# Changing an antibody's loops against FliS

The target is the flagellar secretion chaperone FliS from Thermoanaerobacteraceae: MAKKDNLHDQYLQTAVATAPPGRLLLMLYDGVIGFLSRAVDALESRNYEEANRFIVRAQEIVSELISTLDMEYEIAQALHKLYDYFNRRLIEANVKKDSTPIHEVQGYLRELREIWAKAVVTVGAGAAPPPHAAGMEV

The starting antibody Fv, numbered sequentially along each chain, is: VH: EVQLQQSGPELVKPGASVKMSCKASGYFFLFYAMHWNKQSHGKSLEWIGYILPLLGITGYNHKFKGKATLTVDKSSSTAYMDVRTLTSEDSAVYYCGRSGKKYIEYWGQGTTLTVSS VL: DVLMTQTPLSLPVSLGDQASISCRSSQTLLDSNGDNWLEWYLQKPGQSPKLLIYKASNLASGVPDRFSGSGSGTDFTLKISRVEAEDLGVYYCFQSLHTPRTFGGGTKLEIK

A model of the two together, with the target as the first chain:
């Protein structure tokens, strides 16, 4: 279990480091969604140490998404506020050990992920779609 | 190719309302603000406001708050502007315009509104 | 509201002349990142406006390099090095930094 999780995390880190910017955006979204699913599983098992770990990892990726925003885009201010909201809801979930805010955040992330996926097809994987274009350099 | 196709001319009586449309194509509608501008005959342009389709967020020129209402239909990639309680001063050409980074990059062809008794 | 004052109101030219249009704003258009949020638009008769210059000095896609923009803060200039017939129309400056966003009154470029 711990060794399997460590190997999965190592594979993910390698894929992130080598991905083109458009694919990196989708991988960040998939990473957040995945960590939040594992956090929900941990909460259901009352494993609060693991739940905290996965929630914190999810928040770190959301903060990375914030840092990639080109704030010259009008939509970037709205997305910044939305990502801040996600982090606040995830803090609430972690403090209260309540999966309801996690499910809410996952719902938004899945919808946005599909929107970005369509944009990446049109723009090509070599570039991130607006407004995330400026910060996707690793 | 980015295109903004606006609805046709409107002839309406004072006191009525009108809802005009701006159908977008050639780009991802949800990612870009849609602006609306007014140009009275022989005059400069006035900025009315914008809408961000992804979240439905709007920003209005204080002169048009309560007068103009901006909405979108995400499924048809169409922006709308409703102008209420029309007077002859509302007679103008109305333009929609798309922006990514604050400045308006692409404009629709305009919708002429004539308010006449 | 930010007042945008264009001069001249009318600019008669011969084809091939250099033209220069001024725009002044009542508040600075320079942001904390060093960008000037001033645009230039051309509106030809019977047409919608077309973007020429964004952020004071950047040519929009497809705009000929005989157009140039300059200035900072509150004073801005659009220059056309060699006026062609397709350049005739009304030029508007626009500030995109302050709410409400505001246009200048326009400068009509016309044949002498």
């Amino acid at each position: 279990m711990a060794k399997k999780d460590n190997l999965h995390d190592q594979y993910l880190q390698t894929a992130v480091a080598t991905a083109p910017p458009g694919r990196l955006l989708l991988m960040l979204y998939d990473g957040v969604i995945g960590f939040l699913s594992r956090a929900v599983d941990a909460l259901e098992s009352r494993n609060y140490e693991e739940a905290n770990r996965f929630i914190v990892r999810a928040q770190e990726i959301v903060s990375e998404l914030i840092s990639t925003l080109d704030m010259e885009y009008e939509i970037a201010q709205a997305l910044h506020k939305l990502y801040d909201y996600f982090n606040r809801r995830l803090i609430e979930a972690n403090v209260k050990k309540d999966s309801t805010p996690i499910h809410e955040v996952q719902g938004y992330l899945r919808e946005l992920r599909e929107i970005w996926a369509k944009a990446v097809v049109t723009v090509g994987a070599g570039a991130a779609p607006p407004p995330h274009a400026a910060g996707m350099e690793v | 190719e980015v295109q903004l196709q606006q609805s046709g001319p409107e002839l309406v009586k004072p006191g009525a309302s009108v809802k005009m449309s701006c159908k977008a194509s050639g780009y991802f509608f949800l990612f870009y603000a849609m602006h609306w501008n007014k140009q009275s005959h022989g005059k400069s342009l006035e900025w009315i406001g914008y809408i961000l389709p992804l979240l439905g967020i709007t920003g209005y020129n204080h002169k048009f708050k309560g007068k103009a209402t901006l909405t979108v239909d995400k499924s048809s990639s169409t922006a709308y502007m409703d102008v209420r309680t029309l007077t002859s001063e509302d007679s103008a050409v109305y333009y929609c315009g798309r922006s990514g980074k604050k400045y308006i990059e692409y404009w629709g062809q305009g919708t002429t509104l004539t308010v006449s008794s | 509201d930010v007042l945008m004052t264009q001069t001249p109101l009318s600019l008669p030219v011969s084809l091939g002349d250099q033209a220069s249009i001024s725009c002044r704003s009542s508040q600075t258009l320079l942001d904390s990142n060093g960008d000037n949020w001033l645009e230039w638009y051309l509106q030809k008769p019977g047409q919608s406006p077309k973007l020429l210059i964004y952020k004071a000095s950047n040519l929009a896609s497809g705009v000929p390099d005989r157009f140039s923009g300059s200035g900072s803060g509150t004073d801005f200039t659009l220059k056309i090095s060699r006026v062609e017939a397709e350049d005739l129309g009304v030029y508007y400056c626009f500030q995109s930094l302050h709410t409400p966003r505001t246009f200048g009154g326009g400068t009509k470029l016309e044949i002498k």

All structures and binding changes here come from computer prediction, not from laboratory measurement.

## 1. VH Ala33 and Lys101

Methionine in place of VH Ala33, with leucine in place of VH Lys101, is predicted to weaken binding greatly. In the starting design, Ala33 in CDR-H1 rests against target Glu74, while Lys101 in CDR-H3 lies along target Glu72 and Tyr73 and forms salt bridges with Asp70 and Glu72. The mutant yields no reliable model of the complex. Leucine cannot pair with acids and methionine may crowd Glu74, so either could be responsible.

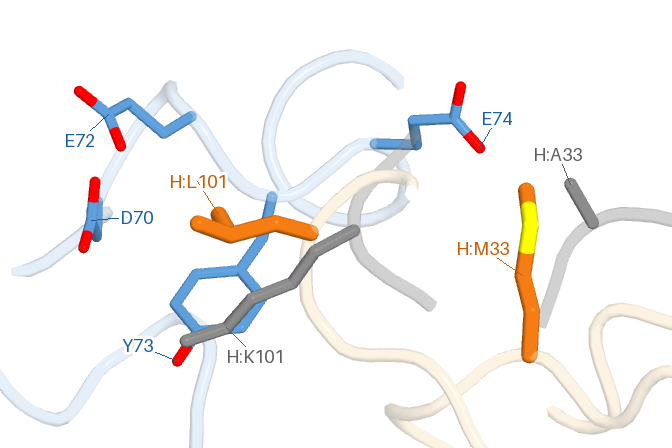
Leucine for VH Lys101 and methionine for VH Ala33 near target Asp70, Glu72, Tyr73 and Glu74, with old side chains gray, new ones orange and target residues blue. These views use one predicted model apiece and draw its polar contacts as dashes; only those that persist from model to model count as bonds in the text.

## 2. VH Gly100 and Lys101

For the binder carrying glutamates in place of VH Gly100 and VH Lys101, predicted association is strongly disfavored relative to the starting design. Gly100 originally makes a backbone-to-backbone hydrogen bond with target Glu74, and Lys101 pairs with the acids nearby. The mutant cannot be placed with confidence, plausibly because its new negative charges are repelled by this acidic patch.

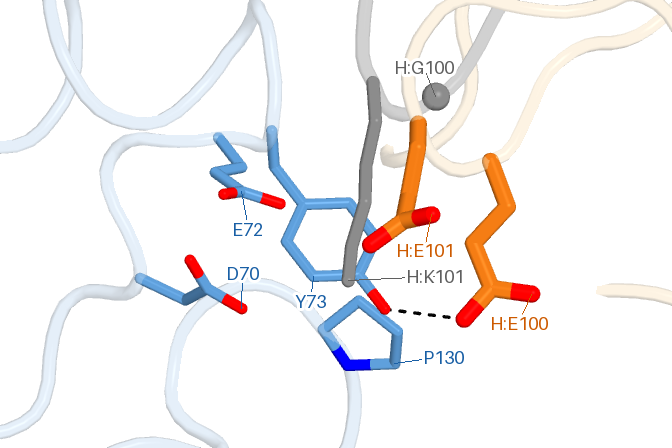
Glutamates for VH Gly100 and Lys101 near target Asp70, Glu72 and Tyr73.

## 3. VH Tyr32 and Leu52

Predicted affinity for the mutant with tryptophan in place of VH Tyr32 and lysine in place of VH Leu52 drops sharply. Tyr32 only grazes target Pro130, whereas Leu52 in CDR-H2 sits against target Glu74 and Ile75. No dependable binding arrangement emerges. Burying a lysine beside Ile75 could be costly, even with an acid close by, but this mutant cannot separate the two changes.

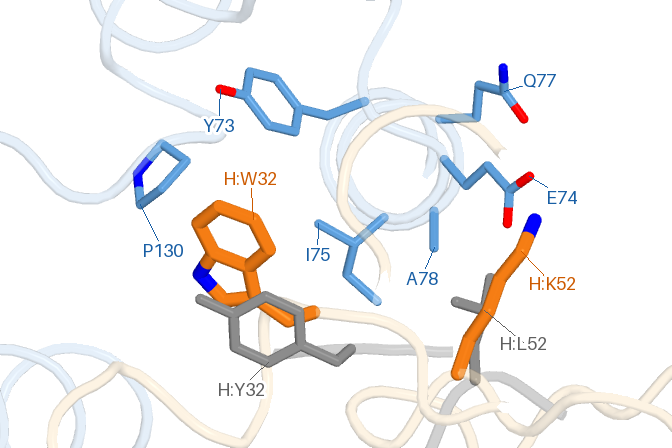
Lysine for VH Leu52 and tryptophan for VH Tyr32 near target Tyr73, Glu74, Ile75 and Pro130.

## 4. VH Gly100 and VL Ser96

With serine in place of VH Gly100 and threonine in place of VL Ser96, the complex is predicted to be less stable. Ser100 keeps the backbone bond to target Glu74 and adds contact with Tyr73. VL position 96, in CDR-L3, has no consistent target contact in either form. Elsewhere, VH Leu54 reaches target Trp116 and VH Lys102 meets Glu74, while VH Phe28 leaves target Lys118. These contacts do not readily explain the decline.

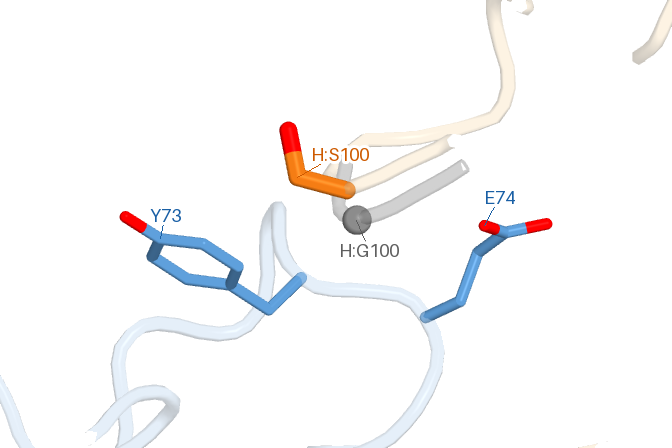
Serine for VH Gly100 beside target Tyr73 and Glu74.

## 5. VH Phe28 and Gly100

Predicted binding with asparagine in place of VH Phe28 and arginine in place of VH Gly100 is far worse than that of the starting design, which remains the best so far. Phe28 in CDR-H1 covers target Lys118, Ala119 and Thr122, a helical surface that a small polar side chain probably covers poorly. Arginine also adds bulk where the loop's backbone bonds to target Glu74. The mutant's position on the target is too uncertain to read new contacts.

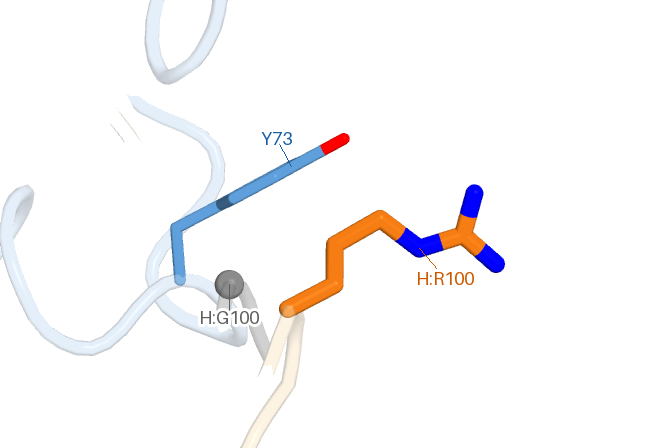
Arginine for VH Gly100 beside target Tyr73.

## 6. VH Leu55 and Lys102

Phenylalanine in place of VH Leu55, with glycine in place of VH Lys102, is predicted to improve binding. Leu55 in CDR-H2 touches only target Ala78, but the larger ring spreads across Ile75, Ala78, Leu79 and Leu82, a nonpolar helix face. Lys102 in CDR-H3 merely skims target Glu72 and Glu74, whereas Gly102 hydrogen-bonds to Glu74 through its backbone.

VH Leu52 loses contact with Glu74 and VL Trp37 with Glu72, while VL Asp35 no longer sits close to the like charge of Glu72. Better burial, the new bond and reduced repulsion could all contribute. Both changes are carried forward.

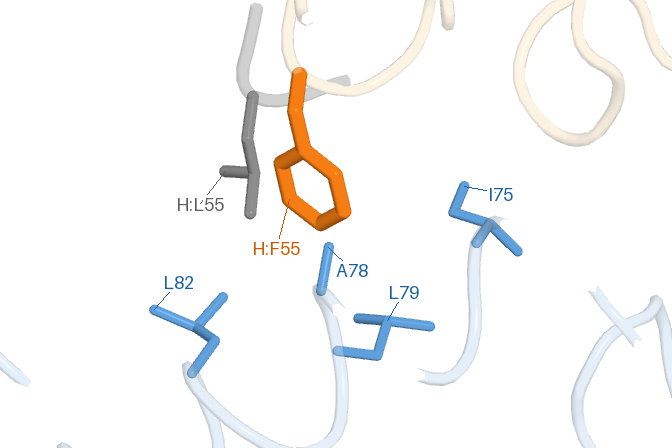
Phenylalanine for VH Leu55 against target Ile75, Ala78, Leu79 and Leu82.

## 7. VH Leu30 and Ser99

For the binder carrying threonine in place of VH Leu30 and asparagine in place of VH Ser99, modelled association is heavily disfavored relative to the best design so far. Leu30 in CDR-H1 leans on target Ile115, and Ser99 in CDR-H3 hydrogen-bonds to target Glu74. The prediction settles on no trustworthy complex. Threonine offers less nonpolar surface, and asparagine may be too large to reproduce serine's bond.

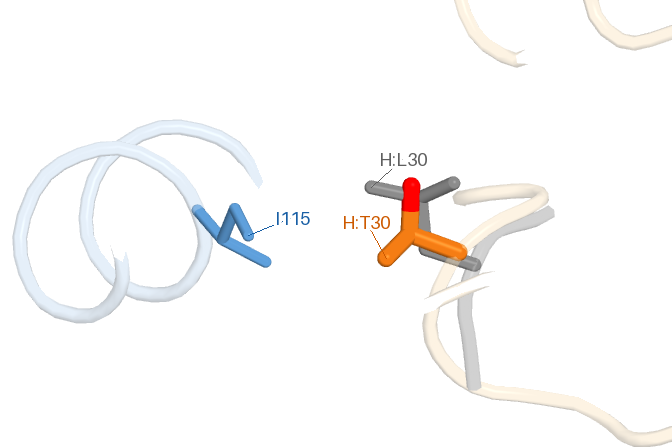
Threonine for VH Leu30 beside target Ile115.

## 8. VH Phe31 and Tyr32

Predicted affinity goes down for the mutant with methionine in place of VH Phe31 and histidine in place of VH Tyr32. Phe31 in CDR-H1 spans target Ile115, Trp116 and Ala119, of which methionine retains only Trp116. Tyr32 brushes target Tyr73 and Pro130, and histidine brushes just Tyr73. VH Phe28 picks up target Pro129, but this apparently does not make up for the thinner coverage.

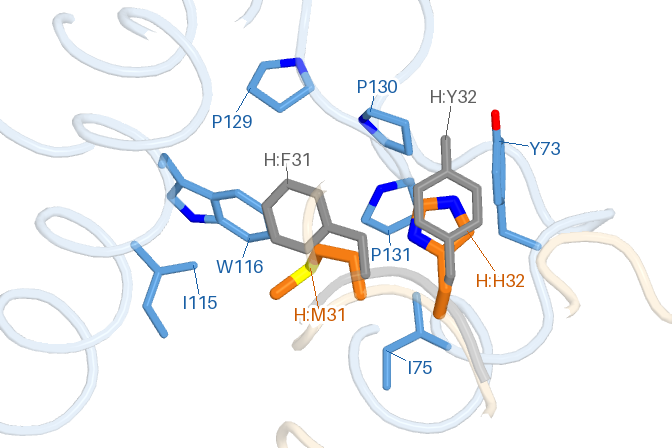
Methionine for VH Phe31 and histidine for VH Tyr32 near target Tyr73, Ile115, Trp116 and Pro130.

## 9. VH Tyr32 and Ala33

With tryptophan in place of VH Tyr32 and asparagine in place of VH Ala33, the complex is predicted to be more stable. Both old residues make only glancing contacts in the best design so far. Trp32 now lies against target Tyr73, and Asn33 both touches and hydrogen-bonds to target Glu74, a natural partner for its amide. VH Gly100 adds a backbone bond to Glu74, VH Phe31 gains target Ile75, and VH Phe55 trades Ile75 for Leu112.

Both changes are kept. Trp32 also appears in mutant 3, which suggests that the trouble there lies with Lys52, although the surrounding sequence differs.

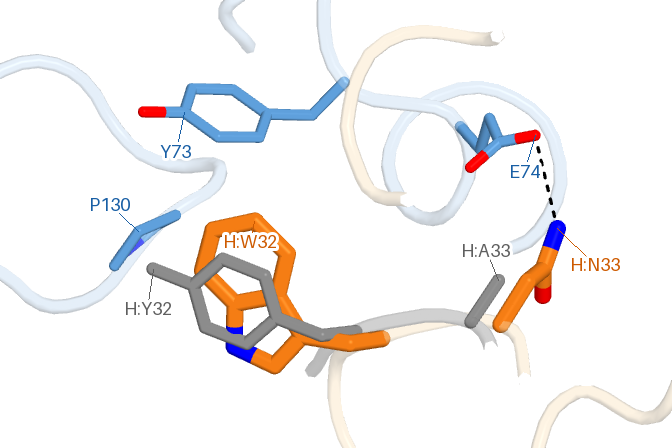
Tryptophan for VH Tyr32 and asparagine for VH Ala33 near target Tyr73, Glu74 and Pro130.

## 10. VH Phe31 and Lys101

Computed binding with tyrosine in place of VH Phe31 and arginine in place of VH Lys101 is worse than that of the best design so far. Tyr31 keeps contact with target Ile75, Trp116, Ala119 and Pro129, but exchanges Ile115 for Pro130. Arg101 keeps lysine's salt bridge to target Glu72, though not its packing there, and adds a bridge to Asp70 and a hydrogen bond to Tyr73. Extra polar contacts thus guarantee nothing. The tyrosine hydroxyl may fit poorly in its nonpolar surroundings.

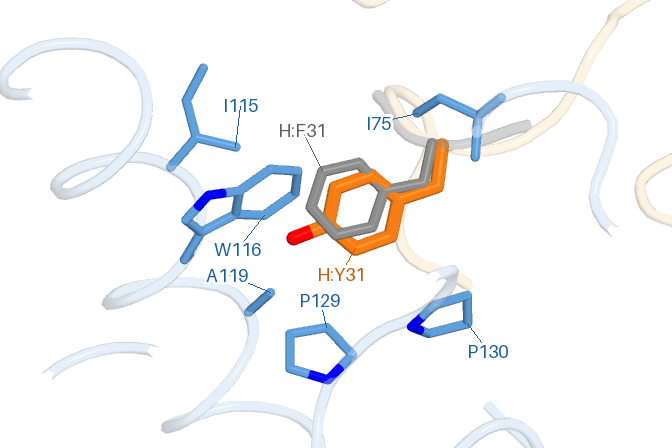
Tyrosine for VH Phe31 among target Ile75, Ile115, Trp116, Ala119, Pro129 and Pro130.

## 11. VH Phe28 and Gly102

Methionine in place of VH Phe28, with asparagine in place of VH Gly102, is expected to weaken binding. Phe28 here covers target Ile115, Lys118, Ala119 and Thr122. Methionine holds on to Ala119 but otherwise shifts to Val123, Pro129 and Pro130. Asn102 makes a backbone bond to target Glu74, which Gly102 only grazes in the best design so far, and VH Phe55 loses target Leu112. The flexible methionine may anchor the helix less well.

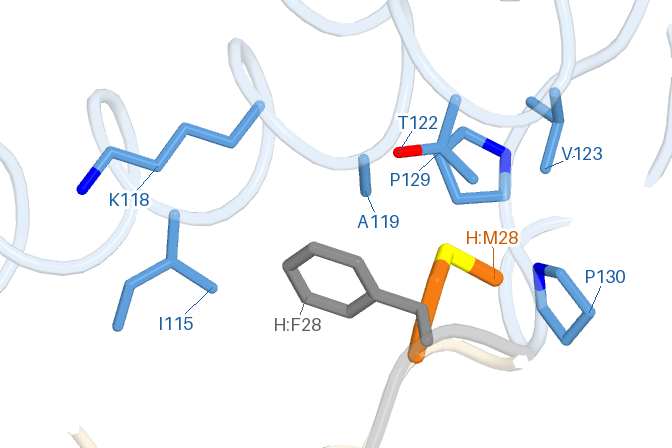
Methionine for VH Phe28 near target Ile115, Ala119, Thr122, Val123, Pro129 and Pro130.

## 12. VH Asn33 and Gly100

For the binder carrying histidine in place of VH Asn33 and lysine in place of VH Gly100, predicted association is disfavored relative to the best design so far. His33 still touches target Glu74 but lacks asparagine's hydrogen bond. Lys100 keeps only the backbone-to-backbone bond with Glu74, while contacting target Tyr73, pairing with Glu137 and bonding to the backbone of Val138. VH Phe28 loses target Ile115 and Lys118, and VH Leu54 loses Ile75. The gains at the target's tail seem not to offset these central losses.

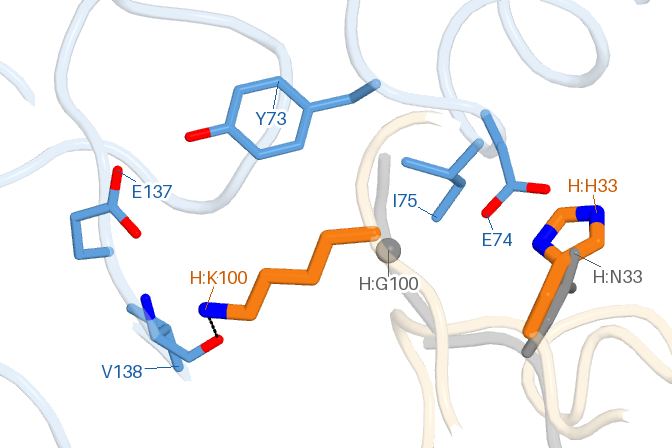
Lysine for VH Gly100 and histidine for VH Asn33 near target Tyr73, Glu74, Glu137 and Val138.

## 13. VH Phe28 and Leu54

Predicted affinity goes up for the mutant with isoleucines in place of VH Phe28 and VH Leu54. Ile28 retains target Ala119 and Thr122, gives up Ile115 and Lys118, and reaches Val138. Ile54 in CDR-H2 retains target Ile75 and Ile115 but leaves Leu112. The contacts offer no clear reason for the gain, though stiffer, beta-branched side chains may fit these nonpolar surfaces more snugly. Both changes are carried forward.

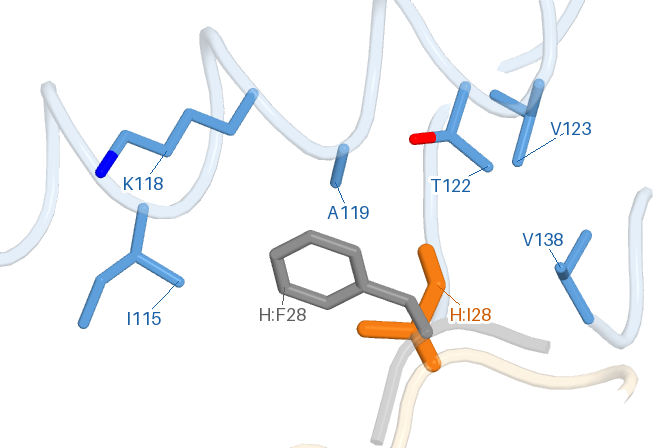
Isoleucine for VH Phe28 near target Ile115, Lys118, Ala119, Thr122 and Val138.

## 14. VH Ile28 and Ile57

With alanine in place of VH Ile28 and methionine in place of VH Ile57, the modelled complex is much less stable. Ala28 has no lasting target contact, giving up Ala119, Thr122 and Val138. Met57 in CDR-H2 settles against target Ala78, which Ile57 only brushes. The likelier cause is the lost nonpolar bulk at position 28.

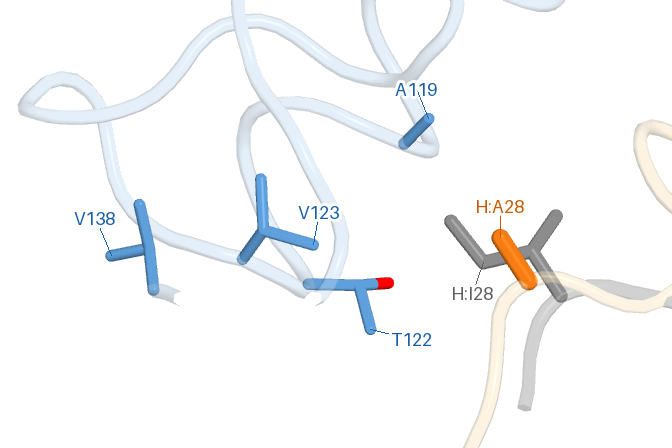
Alanine for VH Ile28 near target Ala119, Thr122, Val123 and Val138.

## 15. VH Tyr27 and Ser99

Predicted binding with tryptophan in place of VH Tyr27 and arginine in place of VH Ser99 is far worse than that of the best design so far. Tyr27 in CDR-H1 hardly reaches target Val138, while Ser99 hydrogen-bonds to target Glu74. No credible bound structure results. Arginine's charge would suit Glu74, but together with mutant 7 this hints that position 99 has room only for a small side chain.

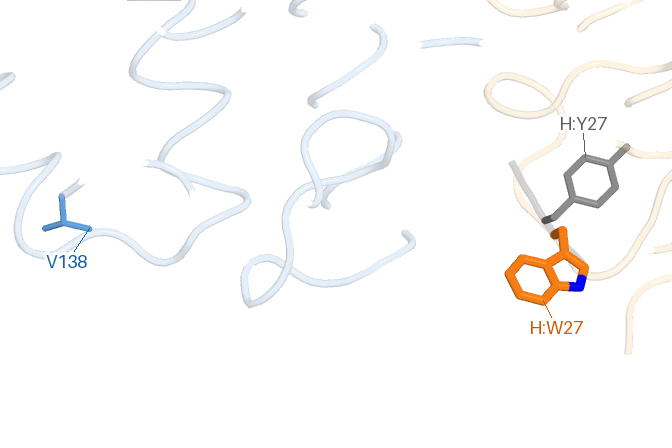
Tryptophan for VH Tyr27 beside target Val138.

## 16. VH Gly26 and Lys101

Methionine in place of VH Gly26, with tyrosine in place of VH Lys101, is predicted to weaken binding markedly. Position 26 in CDR-H1 makes no steady contact either way. Tyr101 preserves the packing against target Glu72 and Tyr73 but loses the salt bridge that Lys101 now makes with Glu137. VH Phe31 gains target Pro130. The missing charge is a plausible cause, although replacing Gly26 could also strain its loop.

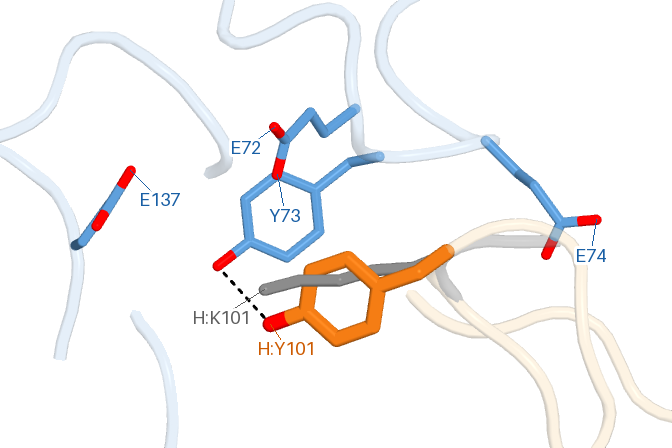
Tyrosine for VH Lys101 near target Glu72, Tyr73, Glu74 and Glu137.

## What the predictions favor against FliS

The best design overall is mutant 13, which has a confidently modelled interface and is predicted to bind far better than the start. Its changes, all in VH, are Ile28, Trp32, Asn33, Ile54, Phe55 and Gly102.

Its sequence is: VH: EVQLQQSGPELVKPGASVKMSCKASGYIFLFWNMHWNKQSHGKSLEWIGYILPIFGITGYNHKFKGKATLTVDKSSSTAYMDVRTLTSEDSAVYYCGRSGKGYIEYWGQGTTLTVSS VL: DVLMTQTPLSLPVSLGDQASISCRSSQTLLDSNGDNWLEWYLQKPGQSPKLLIYKASNLASGVPDRFSGSGSGTDFTLKISRVEAEDLGVYYCFQSLHTPRTFGGGTKLEIK

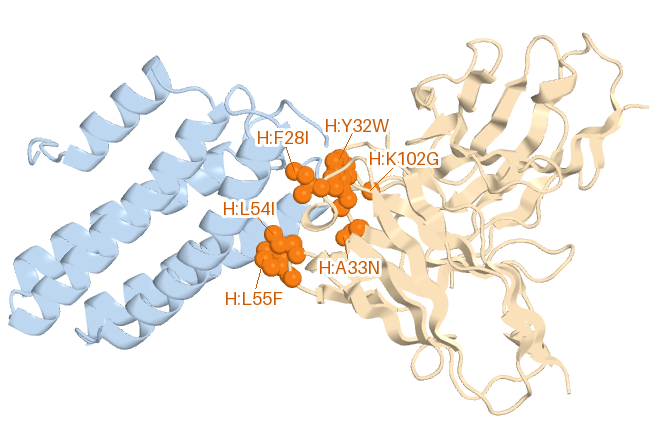
The final complex, with the target pale blue, the binder pale orange and the side chains that differ from the start as orange spheres.

Because the changes come in pairs, preferences at single positions are inferences. The predictions favor surrounding target Glu74 with compact hydrogen-bonding partners: the side chains of VH Asn33 and Ser99 and the backbones of VH Gly100 and Gly102, joined by a salt bridge from VL Arg101. Next door, they favor tryptophan at VH 32 against target Tyr73 and Val138, and lysine at VH 101 among the target's acids.

The target's helices call for nonpolar side chains. VH Phe31 covers target Ile75, Ile115, Trp116 and Ala119, supported by VH Leu30, Leu52 and Ile54. VH Phe55 covers target Ala78, Leu79, Leu82 and Leu112, and VH Ile28 covers Ala119, Thr122 and Val138.

The predictions argue against adding acids to CDR-H3, enlarging VH Ser99 or Gly100, or replacing VH Lys101, even with arginine. They also disfavor methionine or tyrosine at VH 31, methionine or a small residue at VH 28, and polar or charged side chains at VH 30 and 52.